# Editing a minibinder against nucleoid-associated protein GX702_12770

The target is nucleoid-associated protein GX702_12770, from the Terrabacteria group.

Target sequence: MGSKGKRRFKAPKGPGGNMMRQLEELQNQMAQAQSSLEEETVTVSVGGGAITVVMSGTQELKSIKIQPEVVDPEDVEMLQDLIVAAIKEAQNKSQELAASKLGPLAGGIDIPGLF

Starting binder sequence: DKDKEIELSEEQIFDINYSFQAKQLKKIAKKIEKISDEDSEKKEKLKIIFSIKSSIFISFQKKAAKKLKSKKVEEKVEKLEKKFSKLAKAIKSS

In silico complex, binder last:
Amino acid sequence: MGSKGKRRFKAPKGPGGNMMRQLEELQNQMAQAQSSLEEETVTVSVGGGAITVVMSGTQELKSIKIQPEVVDPEDVEMLQDLIVAAIKEAQNKSQELAASKLGPLAGGIDIPGLF
Amino acid sequence: DKDKEIELSEEQIFDINYSFQAKQLKKIAKKIEKISDEDSEKKEKLKIIFSIKSSIFISFQKKAAKKLKSKKVEEKVEKLEKKFSKLAKAIKSS
């Protein structure tokens, strides 16, 4: 019967097939984006240059540099606060960088802190 | 100026990255747990994202361990891989 129509061929194309293709595309595209993001960095300074943090687009901390003027053994809490602030800001900037490359790939998934 | 700068050591950087990334993966795992089974497409996409981020994290730590050439760091990465394997199993069964 030439009128069988191409739609009879569709039984194996159920939702699983579409999801499998979407997941493979996501994985491939994320691998490419990861390679790019590994080579990109953000640099954050807080306390007027007291603490400088370098972080990759894949959330890998690369370095922390501390000016000796802010290292005071009698006020370690201020140093700790500055370091925490610097790391949090670097994480935010790294997330923004990653979102520019991964946002289109993760369409329909918007979970805070996913990066 | 920079002759006075203080830098964290490579091992200190490794420890921070280890702790931070493990926490991030746990957050994603918890979010996957909270997604309704009715929202299965979203849940499966997040399981894939978790798998990819976990692979990336393990790759990072292995590279760092190789650079540091430290038996202690290598042992930590081995423990990390074992913990990641358990977490991945739990996520697959959720």

Every structure here is predicted, and every verdict on binding is computed from those structures rather than measured.

1. The first mutant makes I13V and L46F in the starting binder, which serves as the reference until a mutant beats it. Binder Ile13 rests against target Leu61 and Ser63, and binder Leu46 against target Ile109, Ile111 and Leu114. Checked in silico, the pair looks like a downgrade. Phe46 keeps the same partners, but the shorter Val13 loses Ser63, and the salt bridge from binder Glu7 to target Lys65 disappears. Either edit could be responsible.

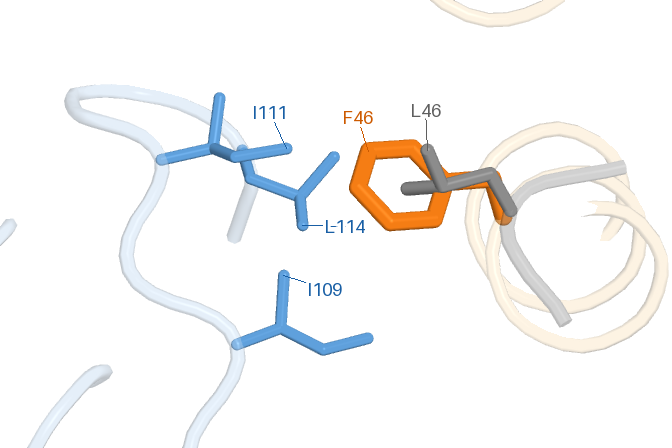
L46F beside target Ile109, Ile111 and Leu114, with the old side chain in gray, the new one in orange and target residues in blue. These views use one predicted model apiece and draw its polar contacts as dashes; the text counts only contacts that most of the models share.

2. I56R changes a residue in the binder's second helix that lies against target Gln34. The edit is predicted to favor complex formation. Arg56 forms a salt bridge with target Glu38, and binder Ile52 gains contact with target Ala31 and Gln34, though some contacts elsewhere lapse. A long, positive side chain probably suits this polar patch better than isoleucine does. This mutant becomes the reference.

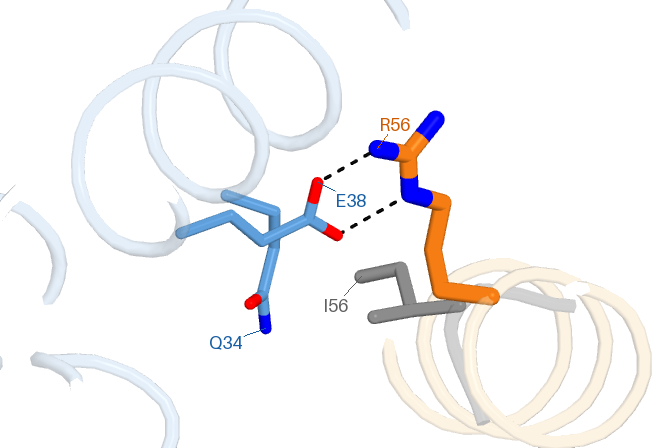
I56R with target Gln34 and Glu38.

3. I48M and F60N both fall in the second helix, where binder Ile48 touches target Leu23 and Gln27, and binder Phe60 touches target Glu38. The mutant is expected to bind no differently. Met48 shifts to target Leu26, Gln27 and Met30, while Asn60 only grazes target Glu38 and Glu60. Gains and losses may cancel, and neither edit is kept.

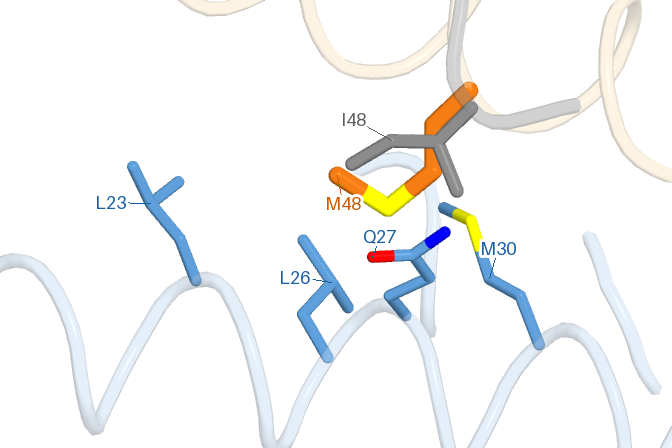
I48M with target Leu23, Leu26, Gln27 and Met30.

4. I6D alters the binder's N-terminal loop. Ile6 makes a backbone-to-backbone hydrogen bond with target Ile66 and nestles against Ile66 and Pro68. In silico, this looks like a severe downgrade, and the binder can no longer be placed reliably. Aspartate has the same backbone groups, so the likely problem is a charged side chain pressed against a nonpolar surface.

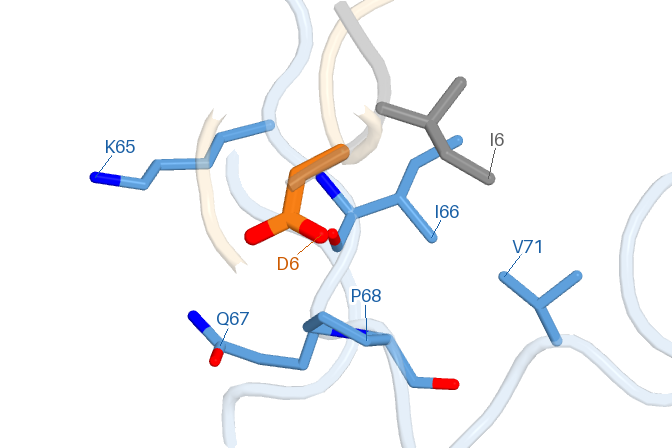
I6D near target Lys65, Ile66, Gln67, Pro68 and Val71.

5. Next come L46Y and K53W. Binder Leu46 contacts target Ile109 and Ile111, and binder Lys53 hydrogen-bonds to the backbone of target Leu114. The pair is predicted to strongly disfavor complex formation, leaving no trustworthy model of the interface. Large rings may crowd the target's C-terminal loop, and the lysine's bond may be missed, but the two effects cannot be separated.

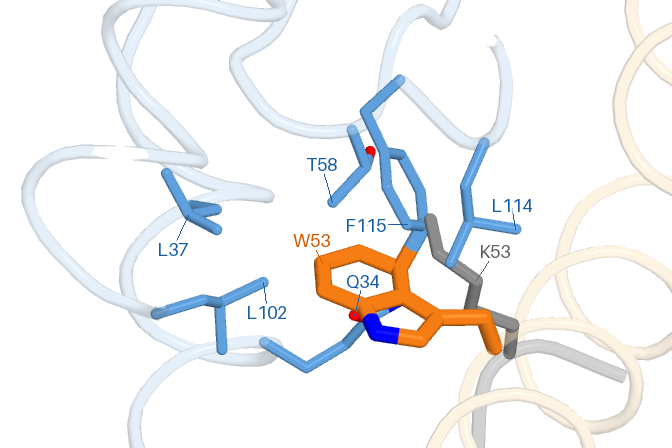
K53W among target Gln34, Leu37, Thr58, Leu102, Leu114 and Phe115.

6. L8K replaces a binder loop residue that pairs with target Ile64 through the backbone and also leans on its side chain. The mutant is expected to bind far worse, and its position on the target becomes uncertain. As at position 6, the backbone pairing seems to need a hydrophobic side chain alongside it.

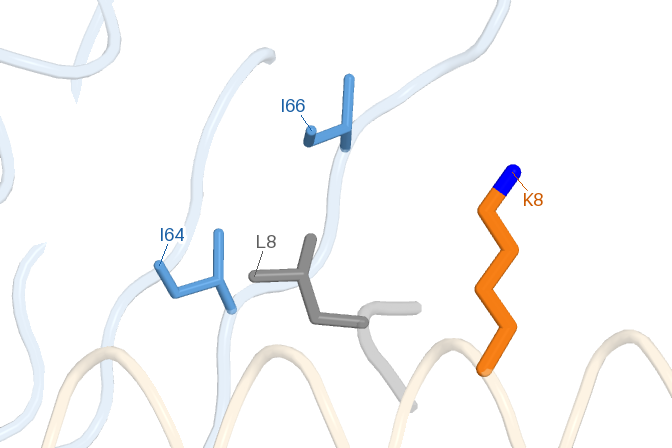
L8K overlaid on the reference pose, near target Ile64 and Ile66.

7. This mutant combines N17M and I48E. Binder Asn17, in the first helix, sits against target Glu60 and Leu61 and hydrogen-bonds to the Leu61 backbone, while binder Ile48 meets target Leu23 and Gln27. The computed result is a steep downgrade, with no dependable binding mode. Methionine cannot reproduce the amide's hydrogen bond, and glutamate brings charge toward a leucine, so either could do the damage.

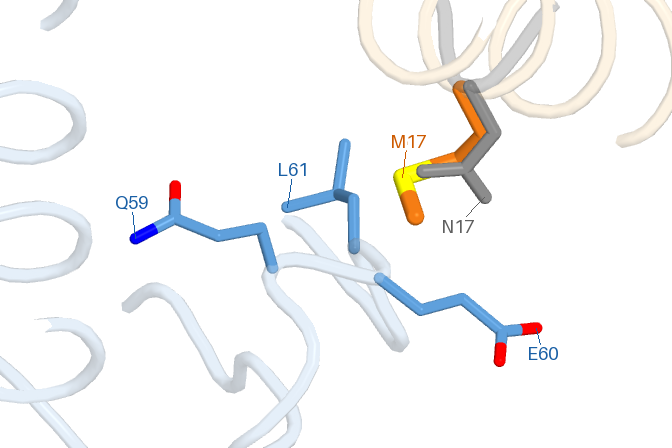
N17M overlaid on the reference pose, near target Gln59, Glu60 and Leu61.

8. K45V changes a second-helix residue that contacts target Leu26 and Ile109. The prediction leaves complex formation essentially unaffected. Val45 keeps Leu26 and trades Ile109 for target Ala106, suggesting that lysine contributes here mainly through its carbon chain. The reference retains Lys45.

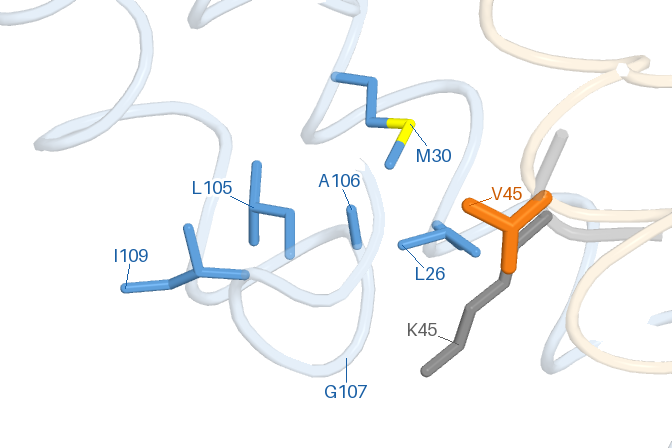
K45V with target Leu26, Met30, Ala106 and Ile109.

9. N17F edits binder Asn17 alone, at its contact with target Glu60 and Leu61 and its bond to the Leu61 backbone. Modelled binding is far worse, and no convincing complex emerges. This isolates position 17 as sensitive, probably because a bulky ring can neither fit like asparagine nor donate its hydrogen bond.

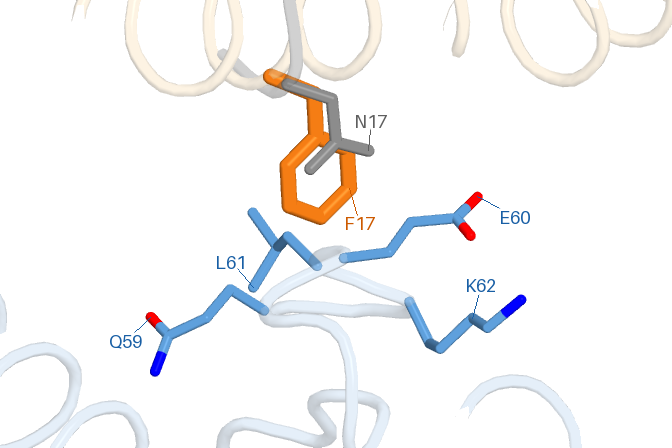
N17F overlaid on the reference pose, near target Gln59, Glu60, Leu61 and Lys62.

10. K4R and I49V are tested together. Binder Lys4 only brushes target Pro68, whereas binder Ile49 lies against target Met30 and Leu114. In silico, the pair looks like a downgrade. Arg4 remains marginal, Val49 loses Leu114, and binder Ile6 slips off Pro68. Valine may be too short to span its site, although K4R could share the blame.

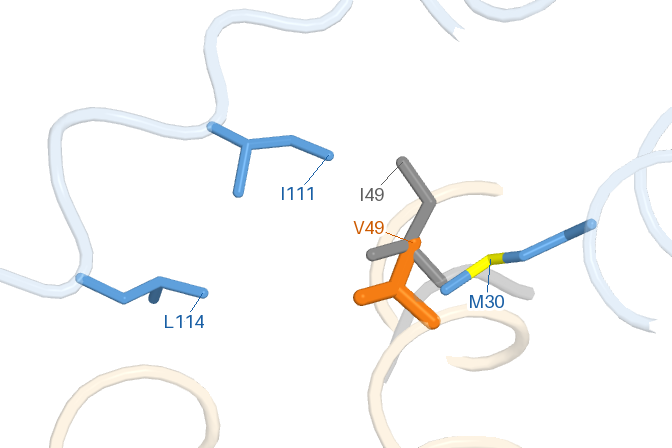
I49V with target Met30, Ile111 and Leu114.

11. The next edits are I16Q and S40L. Binder Ile16 contacts target Leu61, and binder Ser40 hardly reaches target Met19. Together they are predicted to disfavor complex formation. Gln16 still meets Leu61, and Leu40 now rests on Met19, so the contacts alone do not explain the decline. A polar amide may simply be a poorer partner for leucine.

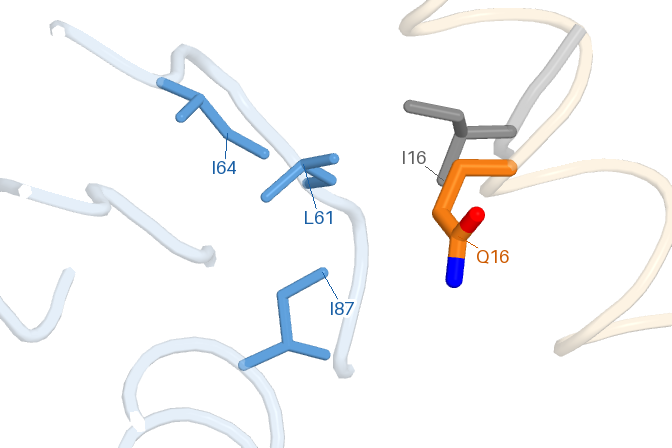
I16Q with target Leu61, Ile64 and Ile87.

12. E7M and L8H change neighbors in the binder's loop, where Glu7 lies along target Lys65 and Leu8 pairs with target Ile64. The mutant is expected to bind much worse and has no reliable docked arrangement. Given L8K, the loss of the aliphatic side chain at position 8 is the leading suspect, though E7M is not tested alone.

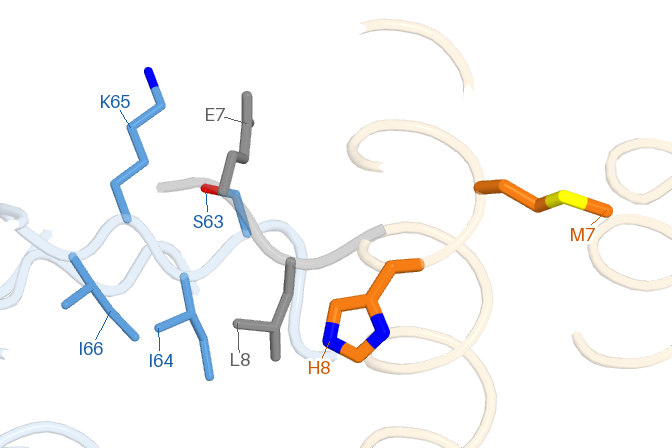
E7M and L8H overlaid on the reference pose, near target Ser63, Ile64, Lys65 and Ile66.

13. E7F changes only binder Glu7, the partner of target Lys65. Checked computationally, it looks like a wash and is not kept. Phe7 also lies against Lys65, plausibly along its carbon chain. Position 7 therefore seems able to do without a negative charge, which strengthens the case against L8H.

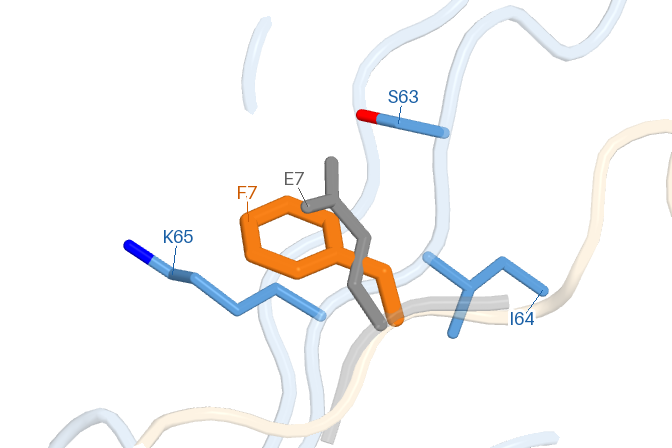
E7F with target Ser63, Ile64 and Lys65.

14. I28Q edits a first-helix residue that touches target Leu114. Predicted complex formation is about unchanged, so Ile28 stays. Gln28 keeps the contact while nearby interactions reshuffle: binder Leu46, for example, exchanges target Ile111 for Phe115. The target's C-terminal loop may be adaptable enough to accept a polar neighbor here.

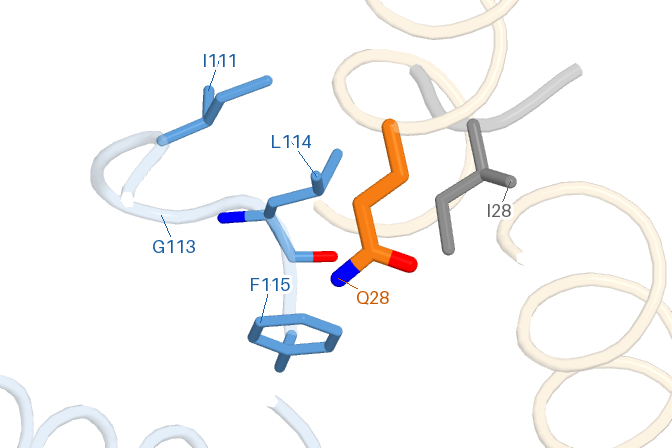
I28Q with target Ile111, Gly113, Leu114 and Phe115.

15. F20R and Q24H sit a turn apart in the first helix. Binder Phe20 lightly touches target Ile87 and Gln91, and binder Gln24 hydrogen-bonds to the backbone of target Gly113. Binding is predicted to be far worse, with no credible placement of the binder. Arginine may bring charge into a partly nonpolar site, or histidine may miss the backbone bond.

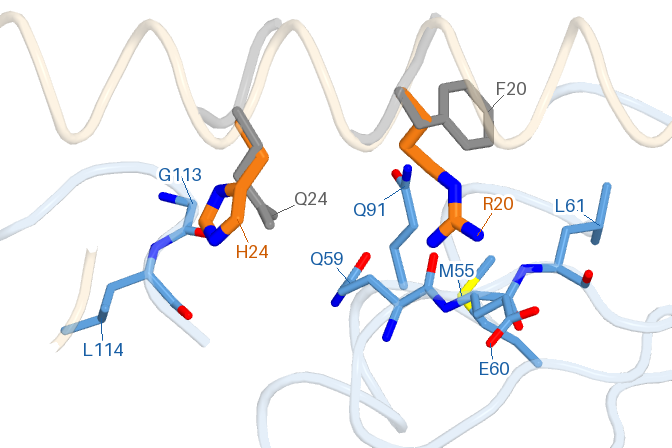
F20R and Q24H overlaid on the reference pose, near target Met55, Leu61, Gln91, Gly113 and Leu114.

16. E44M and I49L alter the second helix, where binder Glu44 contacts target Leu23 and binder Ile49 contacts target Met30 and Leu114. In silico, the pair looks like an upgrade. Met44 only skims Leu23, but Leu49 switches to target Leu102 and Phe115, and binder Lys53 gains a hydrogen bond to target Gln34. Leucine's shape may fit this hydrophobic cluster better, though neither edit is isolated. Both enter the reference.

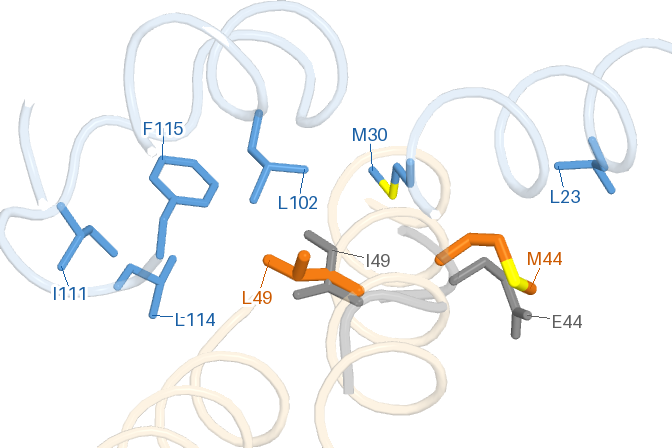
E44M and I49L with target Leu23, Met30, Leu102, Ile111, Leu114 and Phe115.

17. This mutant adds F60K and K72R. Binder Phe60 now makes only glancing contact with target Glu60, and binder Lys72, in the third helix, has no consistent target partner. The pair is predicted to favor complex formation. Lys60 lies against target Glu38 and forms a salt bridge with target Glu60, despite the like charge of target Lys62 nearby, and the bridge from binder Glu7 to target Lys65 returns. Arg72 also lacks a steady partner, so charge pairing by Lys60 is the likelier, though unproven, explanation. Both edits are carried forward.

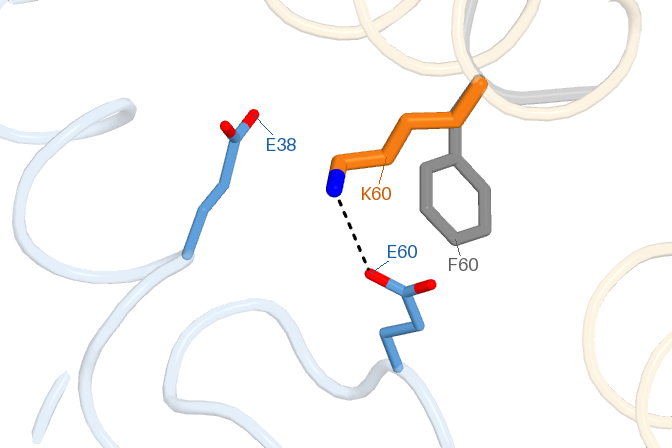
F60K with target Glu38 and Glu60.

18. K4R is now paired with N17K. Binder Lys4 rests on target Pro68, and binder Asn17 holds its contacts with target Glu60 and Leu61, including the backbone bond. The mutant is expected to bind far worse. Arg4 scarcely reaches Pro68, and Lys17 touches Leu61 without the hydrogen bond. Binder Leu8 also loses its backbone pairing with target Ile64, and the Glu7 salt bridge breaks. K4R may contribute, but the result fits the other replacements of Asn17, whose compact amide appears hard to substitute.

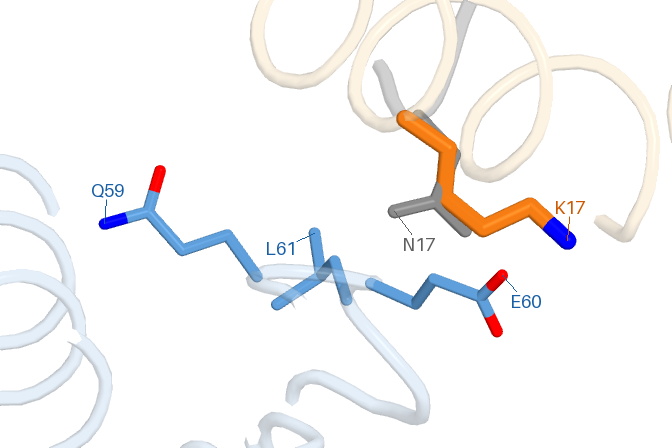
N17K with target Gln59, Glu60 and Leu61.

19. L8I and K27L change binder Leu8, which pairs with target Ile64, and binder Lys27, which just grazes target Pro112. The computed comparison is a wash, and neither edit is kept. Ile8 preserves both the backbone bond and the side-chain contact, while Leu27 only brushes target Leu114. Unlike lysine or histidine, another aliphatic residue seems acceptable at position 8.

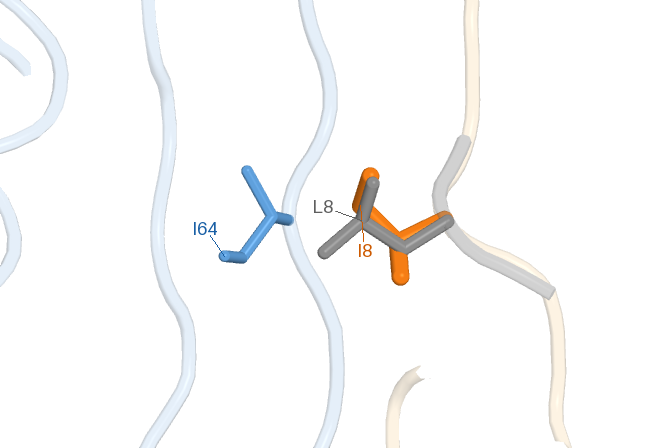
L8I with target Ile64.

The best design overall is mutant 17, carrying E44M, I49L, I56R, F60K and K72R. It is predicted to bind far better than the starting binder, and its interface is modelled with confidence.

Final binder sequence: DKDKEIELSEEQIFDINYSFQAKQLKKIAKKIEKISDEDSEKKMKLKILFSIKSSRFISKQKKAAKKLKSKRVEEKVEKLEKKFSKLAKAIKSS

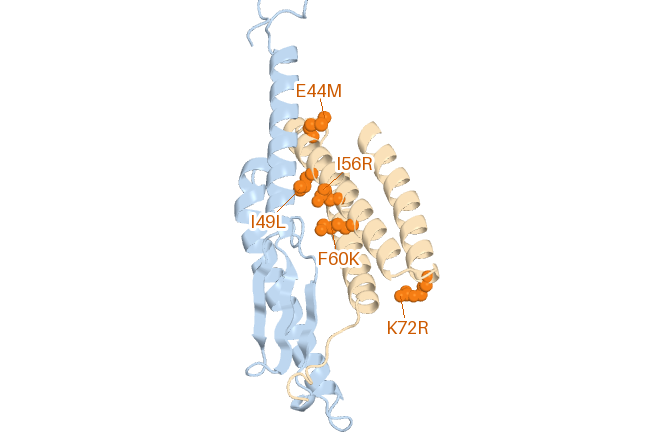
The final complex, with the target in pale blue, the binder in pale orange and side chains that differ from the start as orange spheres.

The predictions favor a binder whose N-terminal loop pairs with the target's strand at Ile64 and Ile66, supported by aliphatic side chains at binder positions 6 and 8. Charge at either position is strongly disfavored. In the first helix, they favor keeping Asn17 for its hydrogen bond to the backbone of target Leu61 and, on the weaker evidence of paired edits, Ile13, Ile16, Phe20 and Gln24.

In the second helix, the models prefer leucine at binder position 49, against target Leu102 and Phe115, and positive side chains at 56 and 60, facing target Glu38 and Glu60. Of these preferences, only Arg56 rests on a single edit. Binder positions 7, 28 and 45 each tolerate a change of chemistry. Aromatic rings at 46 or 53, glutamate at 48, valine at 49 and arginine at 4 appear only in double mutants with poorer predicted binding, so they are best avoided until tested alone.